Designing a minibinder against a methylated-DNA--[protein]-cysteine S-methyltransferase

The surface covered by this binder is a patch of helices and connecting loops, where small alanine, serine and threonine side chains lie among a phenylalanine, a valine, a glutamine and several arginines. It belongs to the methylated-DNA--[protein]-cysteine S-methyltransferase of Anatilimnocola, and the sequence shown may be one domain of that protein. All structures and effects on binding here are computed by a predictive model, not measured.

Target sequence: MTLLKSRPARGSKQNARQIKRNAQPAVEPERCTVFSTELGWILVSWQGDALTLISFGHASPAAAAQRGTTEPVEADEAPKWIKQLSGQIQRFSQGKQVDWGKVPLQWPSRTAFQQKVQEACRQIPRGQVRSYGELAAAVGAPGAARAVGSVMRTNRFPLIIPCHRVVASGGNLGGFSCPQGIDVKQKLLALEGVQLRTKGK

Starting binder, 79 residues: SLREEMADVLEEALRRGVATREHRRRLAELIDEAQRQGELTDDELTQLVYLAGGSGLFESPDPERARREAREIIRELRR

Modelled complex:
Amino acid sequence: MTLLKSRPARGSKQNARQIKRNAQPAVEPERCTVFSTELGWILVSWQGDALTLISFGHASPAAAAQRGTTEPVEADEAPKWIKQLSGQIQRFSQGKQVDWGKVPLQWPSRTAFQQKVQEACRQIPRGQVRSYGELAAAVGAPGAARAVGSVMRTNRFPLIIPCHRVVASGGNLGGFSCPQGIDVKQKLLALEGVQLRTKGK
Amino acid sequence: SLREEMADVLEEALRRGVATREHRRRLAELIDEAQRQGELTDDELTQLVYLAGGSGLFESPDPERARREAREIIRELRR
Repeated sequence: MTLLKSRPARGSKQNARQIKRNAQPAVEPERCTVFSTELGWILVSWQGDALTLISFGHASPAAAAQRGTTEPVEADEAPKWIKQLSGQIQRFSQGKQVDWGKVPLQWPSRTAFQQKVQEACRQIPRGQVRSYGELAAAVGAPGAARAVGSVMRTNRFPLIIPCHRVVASGGNLGGFSCPQGIDVKQKLLALEGVQLRTKGK
Repeated sequence: SLREEMADVLEEALRRGVATREHRRRLAELIDEAQRQGELTDDELTQLVYLAGGSGLFESPDPERARREAREIIRELRR
């Protein structure tokens, strides 16, 4: 037991003083559900009242479920706001215009740069694109186009944060696209009436 | 230095096999400050934002790449 004191005890954060054990909050477990769409199988996950992940483009429900941390719940057992979101994603996958509204997002810790890039990305209208460099300039960091790509590659909320609308200069899809890859990015842009790469080379 | 502190946070996360919420918060704060002070190259910012991102160090779809990139940036930060 003596060695136990070295870590969990009180060093840094755990003991702003004395009492970590008494302050353990109850944390809602992360839940998820999977469903089929024109974009393949999709996992959405949430914790309490906020979304934690959208993952799409999977070939099977089992593949989608692997992105979750718990056994998926049945769709009719999901909270109403998740059922509404799933319906919106299905409408989006059918090429329909969707207003995501105020879906609550649980963001991980973010740098100011990440926040600004994600907000700028969120404002790109359906049917339009921006280059990585344009987004970098818009957030006050001209020259940081590759770092914008890193923000897009780690996007946990695709569709709502429309990383597929950020492309390489000249209209090419680019090498640091959305987490679901280039093929899915092409499908999303085509659903929105955007034709690329045949012009931008 | 800010560079050493970022390297220390990343190294501890690699050693533990997990980036805790505290590691993520501290890394984000350090990146913000280093960027404000002009202490990061574009390549360093690109790597650090990837590692700090939502699918970063241990939630990445390519965790071996993420660990390799973390080791690389740790060396650069300590140079």

The binder makes its contacts mostly through two helices. On helix 2, its A28, I31 and D32 gather around target T111. On helix 3, its L45, T46, V49 and Y50 lie along the target stretch from R146 to T154, with V49 also reaching target F113 and Q114. Salt bridges join binder D43 to target R146 and binder E59 to target R156. Each design carries one mutation in the binder and is compared with the baseline, meaning the best design so far.

The first design changes D to R at position 32, in helix 2. The aspartate rests against target T111 and A112 and hydrogen bonds to the backbone of A112. The mutant is far less likely to bind, by the model, and is discarded. It cannot be placed reliably on the target, so the reason must be inferred: a carboxylate can accept a hydrogen bond from a backbone NH, whereas the long, positive arginine side chain cannot.

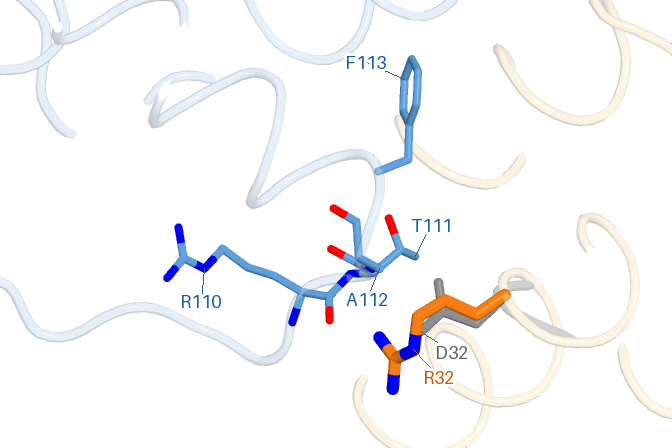
D to R at position 32, laid onto the earlier pose, with the old side chain gray, the new one orange, and target R110, T111, A112 and F113 blue. Here and below, any dashes link polar atoms that lie close in one sampled model; a bond that most other predictions lack is treated as absent in the text.

Next comes G to N at position 53, a loop residue that only grazes target Q114 and T154. The modelled interface deteriorates, and glycine stays. Yet the asparagine lies against both residues and hydrogen bonds to T154, while binder Q35 gains contact with target F113. These contacts do not explain the result. Possibly the loop needs a backbone shape that glycine adopts more easily.

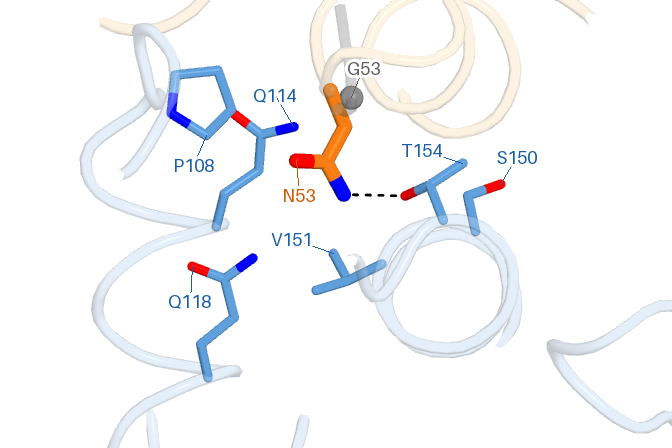
G to N at position 53, with nearby target residues including Q114 and T154.

Another design changes D to V at position 32, replacing the aspartate that touches target T111 and bonds to the A112 backbone. This is predicted to destabilize the complex severely, and the baseline stands. No dependable arrangement of the two proteins emerges. Valine is compact but has no side-chain acceptor, which suggests that arginine's length and positive charge are not the whole problem here.

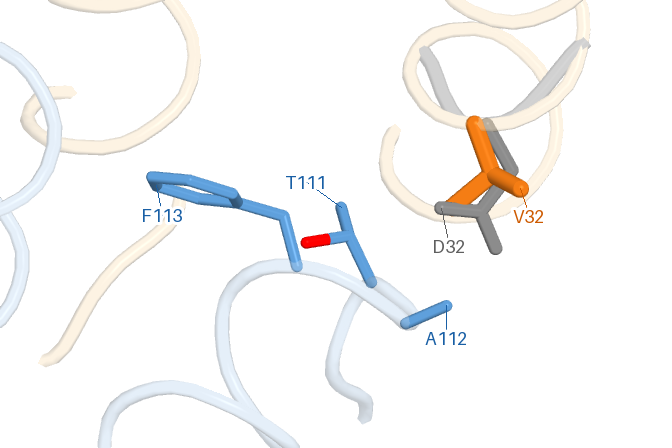
D to V at position 32, overlaid on the earlier pose beside target T111, A112 and F113.

One helical turn away, the mutation is A to K at position 28, where the alanine methyl group sits against target T111. By the model, binding becomes much less likely, so alanine is retained. The mutant's position on the target is uncertain. A long, charged lysine plausibly cannot fit where helix 2 approaches the target loop.

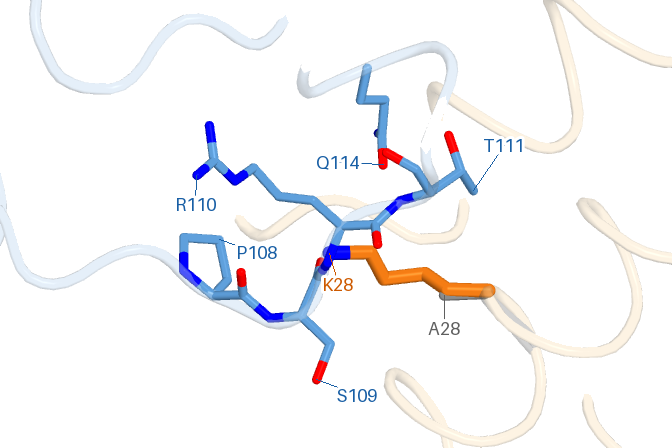
A to K at position 28, superimposed on the earlier pose with target P108 to T111 and Q114.

In helix 3, a design changes T to W at position 46. The threonine contacts target R146 and A147, hydrogen bonds to the A147 backbone, and bonds through its own backbone to target S150. The modelled interface deteriorates sharply, and the mutation is dropped. There is no trustworthy complex to inspect, but tryptophan removes the hydroxyl and probably holds the two helices apart with its large ring system.

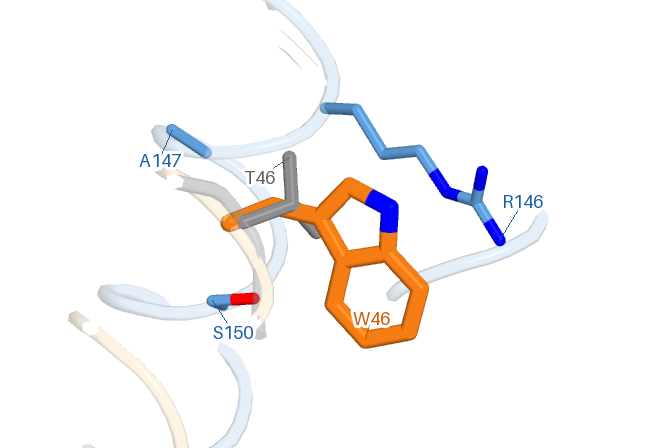
T to W at position 46, with target R146, A147 and S150.

Farther along that helix is A to G at position 52, where alanine makes only glancing contact with target Q114. The predicted stability of the complex is about the same, and the baseline is kept. Glycine lightly brushes target S109 and Q114, and the hydrogen bond from the binder's V49 backbone to Q114 disappears. In this setting, neither that bond nor the methyl group seems decisive.

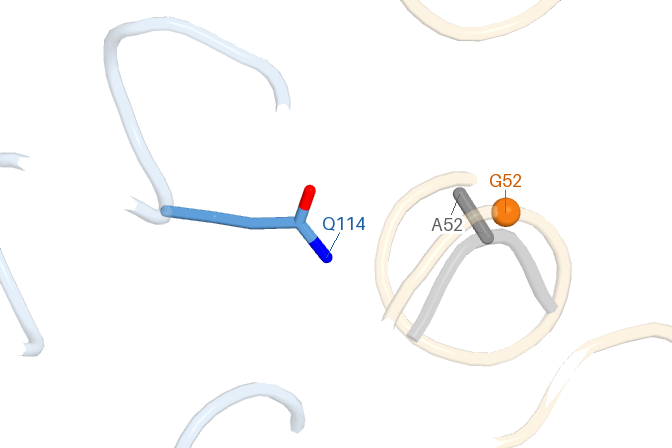
A to G at position 52, with target Q114.

The next design changes L to Y at position 45, a helix 3 residue that leans on target A147. It is far less likely to bind, by the model, and leucine remains. The prediction settles on no reliable placement. A likely reading is that a space suited to an aliphatic side chain cannot take a longer, rigid ring with a polar tip.

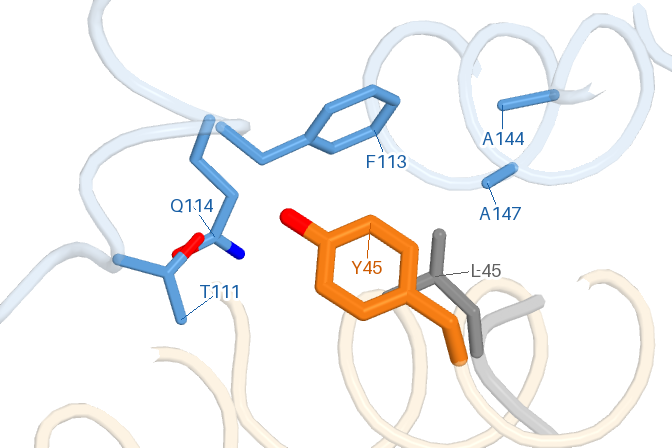
L to Y at position 45, laid onto the earlier pose among target T111, F113, Q114, A144 and A147.

In the loop after helix 3, consider S to E at position 55. The serine is only just in contact with target T154. The modelled interface improves greatly, and this design becomes the baseline. The glutamate forms a salt bridge with target R67, while the bridge from binder E59 to target R156 is lost. Its length and negative charge apparently recruit an arginine that serine leaves unused, a gain that outweighs the lost pair.

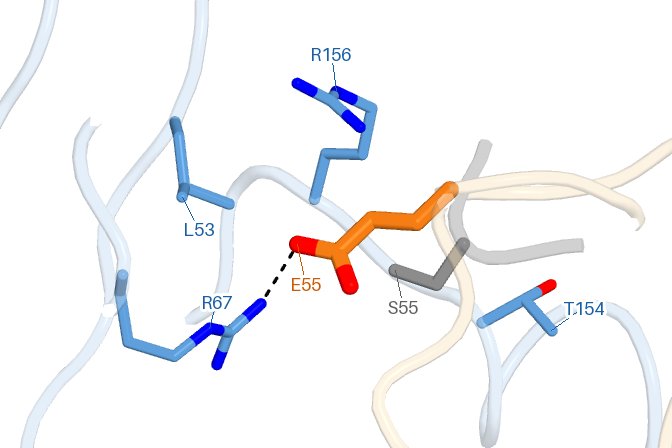
S to E at position 55, with target L53, R67, T154 and R156.

On this baseline, a design changes D to N at position 32, where aspartate still meets target T111 and bonds to the A112 backbone. The mutation is predicted to destabilize the complex greatly and is not kept. No well-defined binding geometry is found. Asparagine is nearly the same size and can accept a hydrogen bond, so the three replacements together point to the charged carboxylate itself. Target A112 begins a helix, where exposed backbone NH groups generally favor a negative partner.

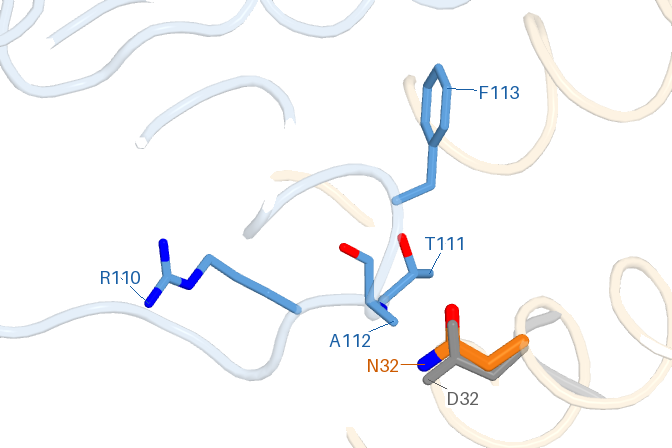
D to N at position 32, overlaid on the earlier pose with target R110 to F113.

Now take A to G at position 28, removing the methyl group that rests on target T111. The modelled interface deteriorates markedly, and alanine stays. Glycine hardly reaches T111. Elsewhere, binder D42 gains contacts with target A144 and R146, including a hydrogen bond to the R146 backbone, but binder Y50 leaves target R153 and binder E55 loses target R67. The binder may be shifting without its small support. With lysine also disfavored, alanine looks like a close fit for the space.

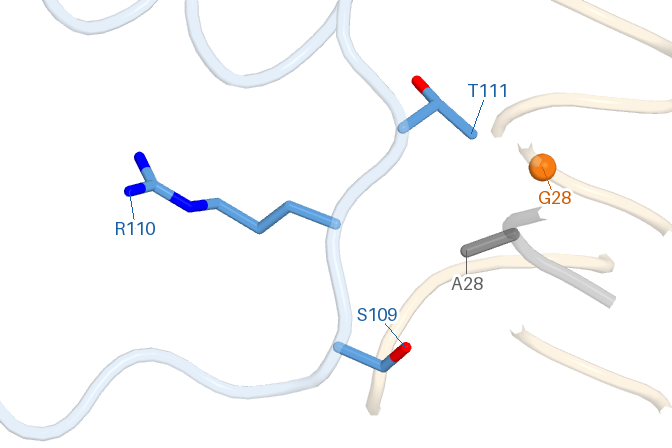
A to G at position 28, with target S109, R110 and T111.

Near the start of helix 3, a design changes D to L at position 42. The aspartate skims the target loop residues G143 and A144. This design is more likely to bind, by the model, and becomes the baseline, carrying both L42 and E55. Leucine settles against both residues, and the salt bridge from binder E59 to target R156 returns. Glycine and alanine offer no charged partner, so a nonpolar side chain probably covers them at less cost than a carboxylate that must shed water.

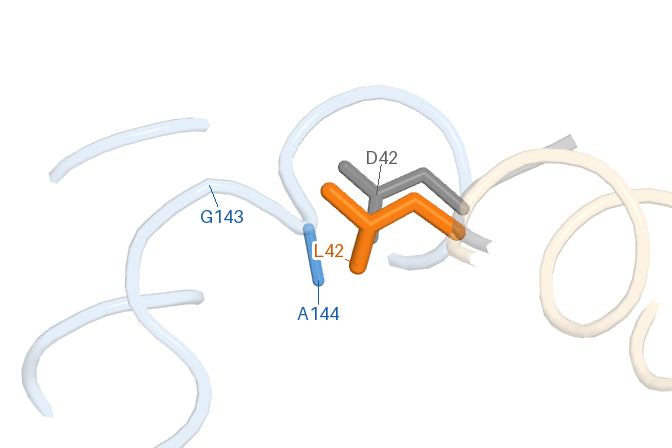
D to L at position 42, with target G143 and A144.

The mutation A to G at position 52 is then made on this baseline, where alanine lightly touches target S109 and Q114. It is predicted to destabilize the complex and is set aside. Glycine keeps the same faint contacts, so they offer no explanation, though its flexibility may weaken the helix. A mutation that is neutral in one background can evidently carry a cost in another.

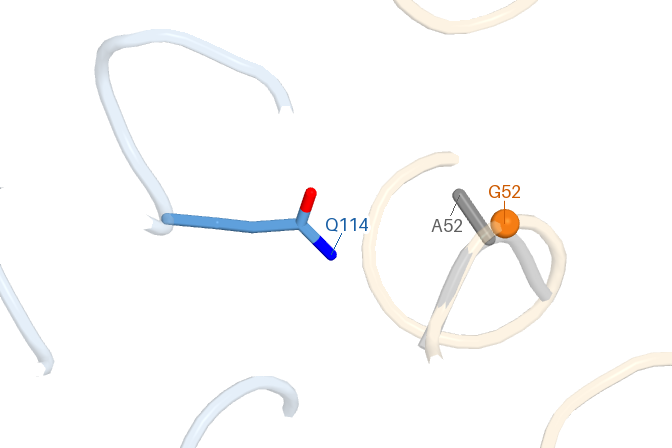
A to G at position 52, shown beside target Q114.

Another design changes E to D at position 59, shortening the loop residue that forms a salt bridge with target R156. The modelled interface is about as favorable as before, and glutamate is retained. Aspartate makes only marginal contact with target R67 and R156. The bridge therefore seems to contribute little, consistent with its loss being tolerated when E55 is introduced.

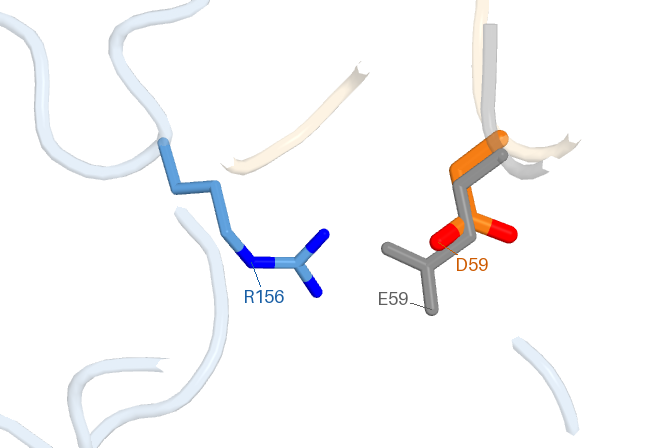
E to D at position 59, with target R156.

At the end of helix 3 comes A to L at position 52, replacing the alanine that grazes target S109 and Q114. The mutation is predicted to stabilize the complex, so L52 joins L42 and E55 in the baseline. Leucine brushes target S109, R110, T111 and Q114, none of them closely. Broader light contact and a good helix-forming side chain may account for the gain, although no single interaction clearly does.

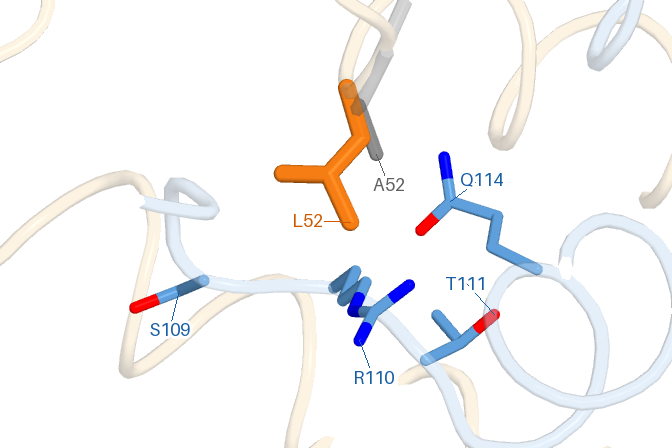
A to L at position 52, with target S109, R110, T111 and Q114.

Back in helix 2, a design changes I to V at position 31, where isoleucine lies against target T111. By the model, binding is about equally likely, and the baseline is unchanged. Valine preserves the T111 contact, while binder Y50 loses its contact with target R153. Either branched, nonpolar side chain appears adequate here.

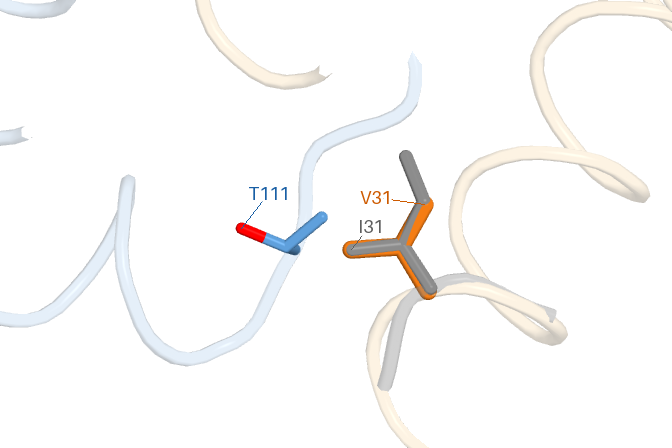
I to V at position 31, with target T111.

Next is L to Y at position 52, where leucine loosely borders target S109 to T111 and Q114. The modelled interface deteriorates greatly, and leucine is kept. Tyrosine presses against target S109 and hydrogen bonds to its backbone, but binder A28 loses contact with target R110, and the binder's V49 backbone loses its bond to target Q114. The ring may win its own contacts by displacing the surrounding interface.

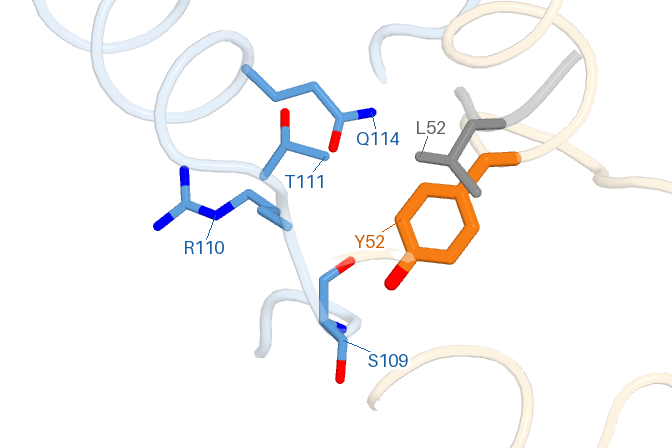
L to Y at position 52, with target S109, R110, T111 and Q114.

A further design changes L to K at position 52, replacing the same leucine and its light contacts with target S109 to T111 and Q114. A large destabilization of the complex is predicted, and the mutation is rejected. The model cannot position this binder with confidence. Lysine may suffer from bringing a positive charge near target R110, or from partly burying that charge.

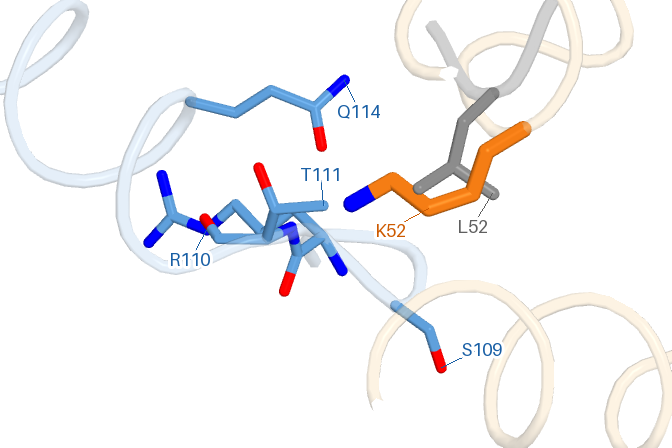
L to K at position 52, superimposed on the earlier pose with target S109, R110, T111 and Q114.

The best design overall combines D to L at position 42, A to L at position 52 and S to E at position 55. By the model, it is far more likely to bind than the starting binder, and its interface is predicted with confidence.

Final binder: SLREEMADVLEEALRRGVATREHRRRLAELIDEAQRQGELTLDELTQLVYLLGGEGLFESPDPERARREAREIIRELRR

In this complex, binder A28 lies against target S109, R110 and T111, and target R156 hydrogen bonds to the backbone of binder G54. Binder R65 sits close to target R153, a potentially repulsive pairing whose effect is untested.

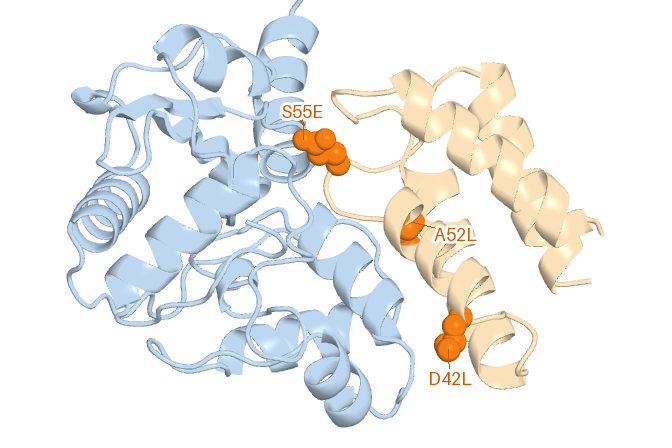
The whole final complex, with the target pale blue, the binder pale orange, and the changed side chains L42, L52 and E55 as orange spheres.

Around target T111 and A112, the predictions favor a close fit from the binder: alanine at position 28, aspartate at 32 to meet the backbone, and isoleucine or valine at 31. Along binder helix 3, they favor leucine at 42 over target G143 and A144, leucine at 45 and threonine at 46 against target A147, and leucine at 52 beside the target's S109 loop. Binder D43, V49 and Y50 also carry the modelled interface, though no alternatives are tested. In the following binder loop, glycine is preferred to asparagine at 53, and glutamate at 55, paired with target R67, brings the largest predicted gain, while either acidic residue serves at 59.

The predictions disfavor removing the carboxylate at binder position 32, putting large aromatic rings at 45, 46 or 52, and placing lysine at 28 or 52. Glycine is costly at 28 and at best neutral at 52. What they favor on this target is small or aliphatic side chains where the proteins come close, with acidic groups placed to reach a helix start and a neighboring arginine.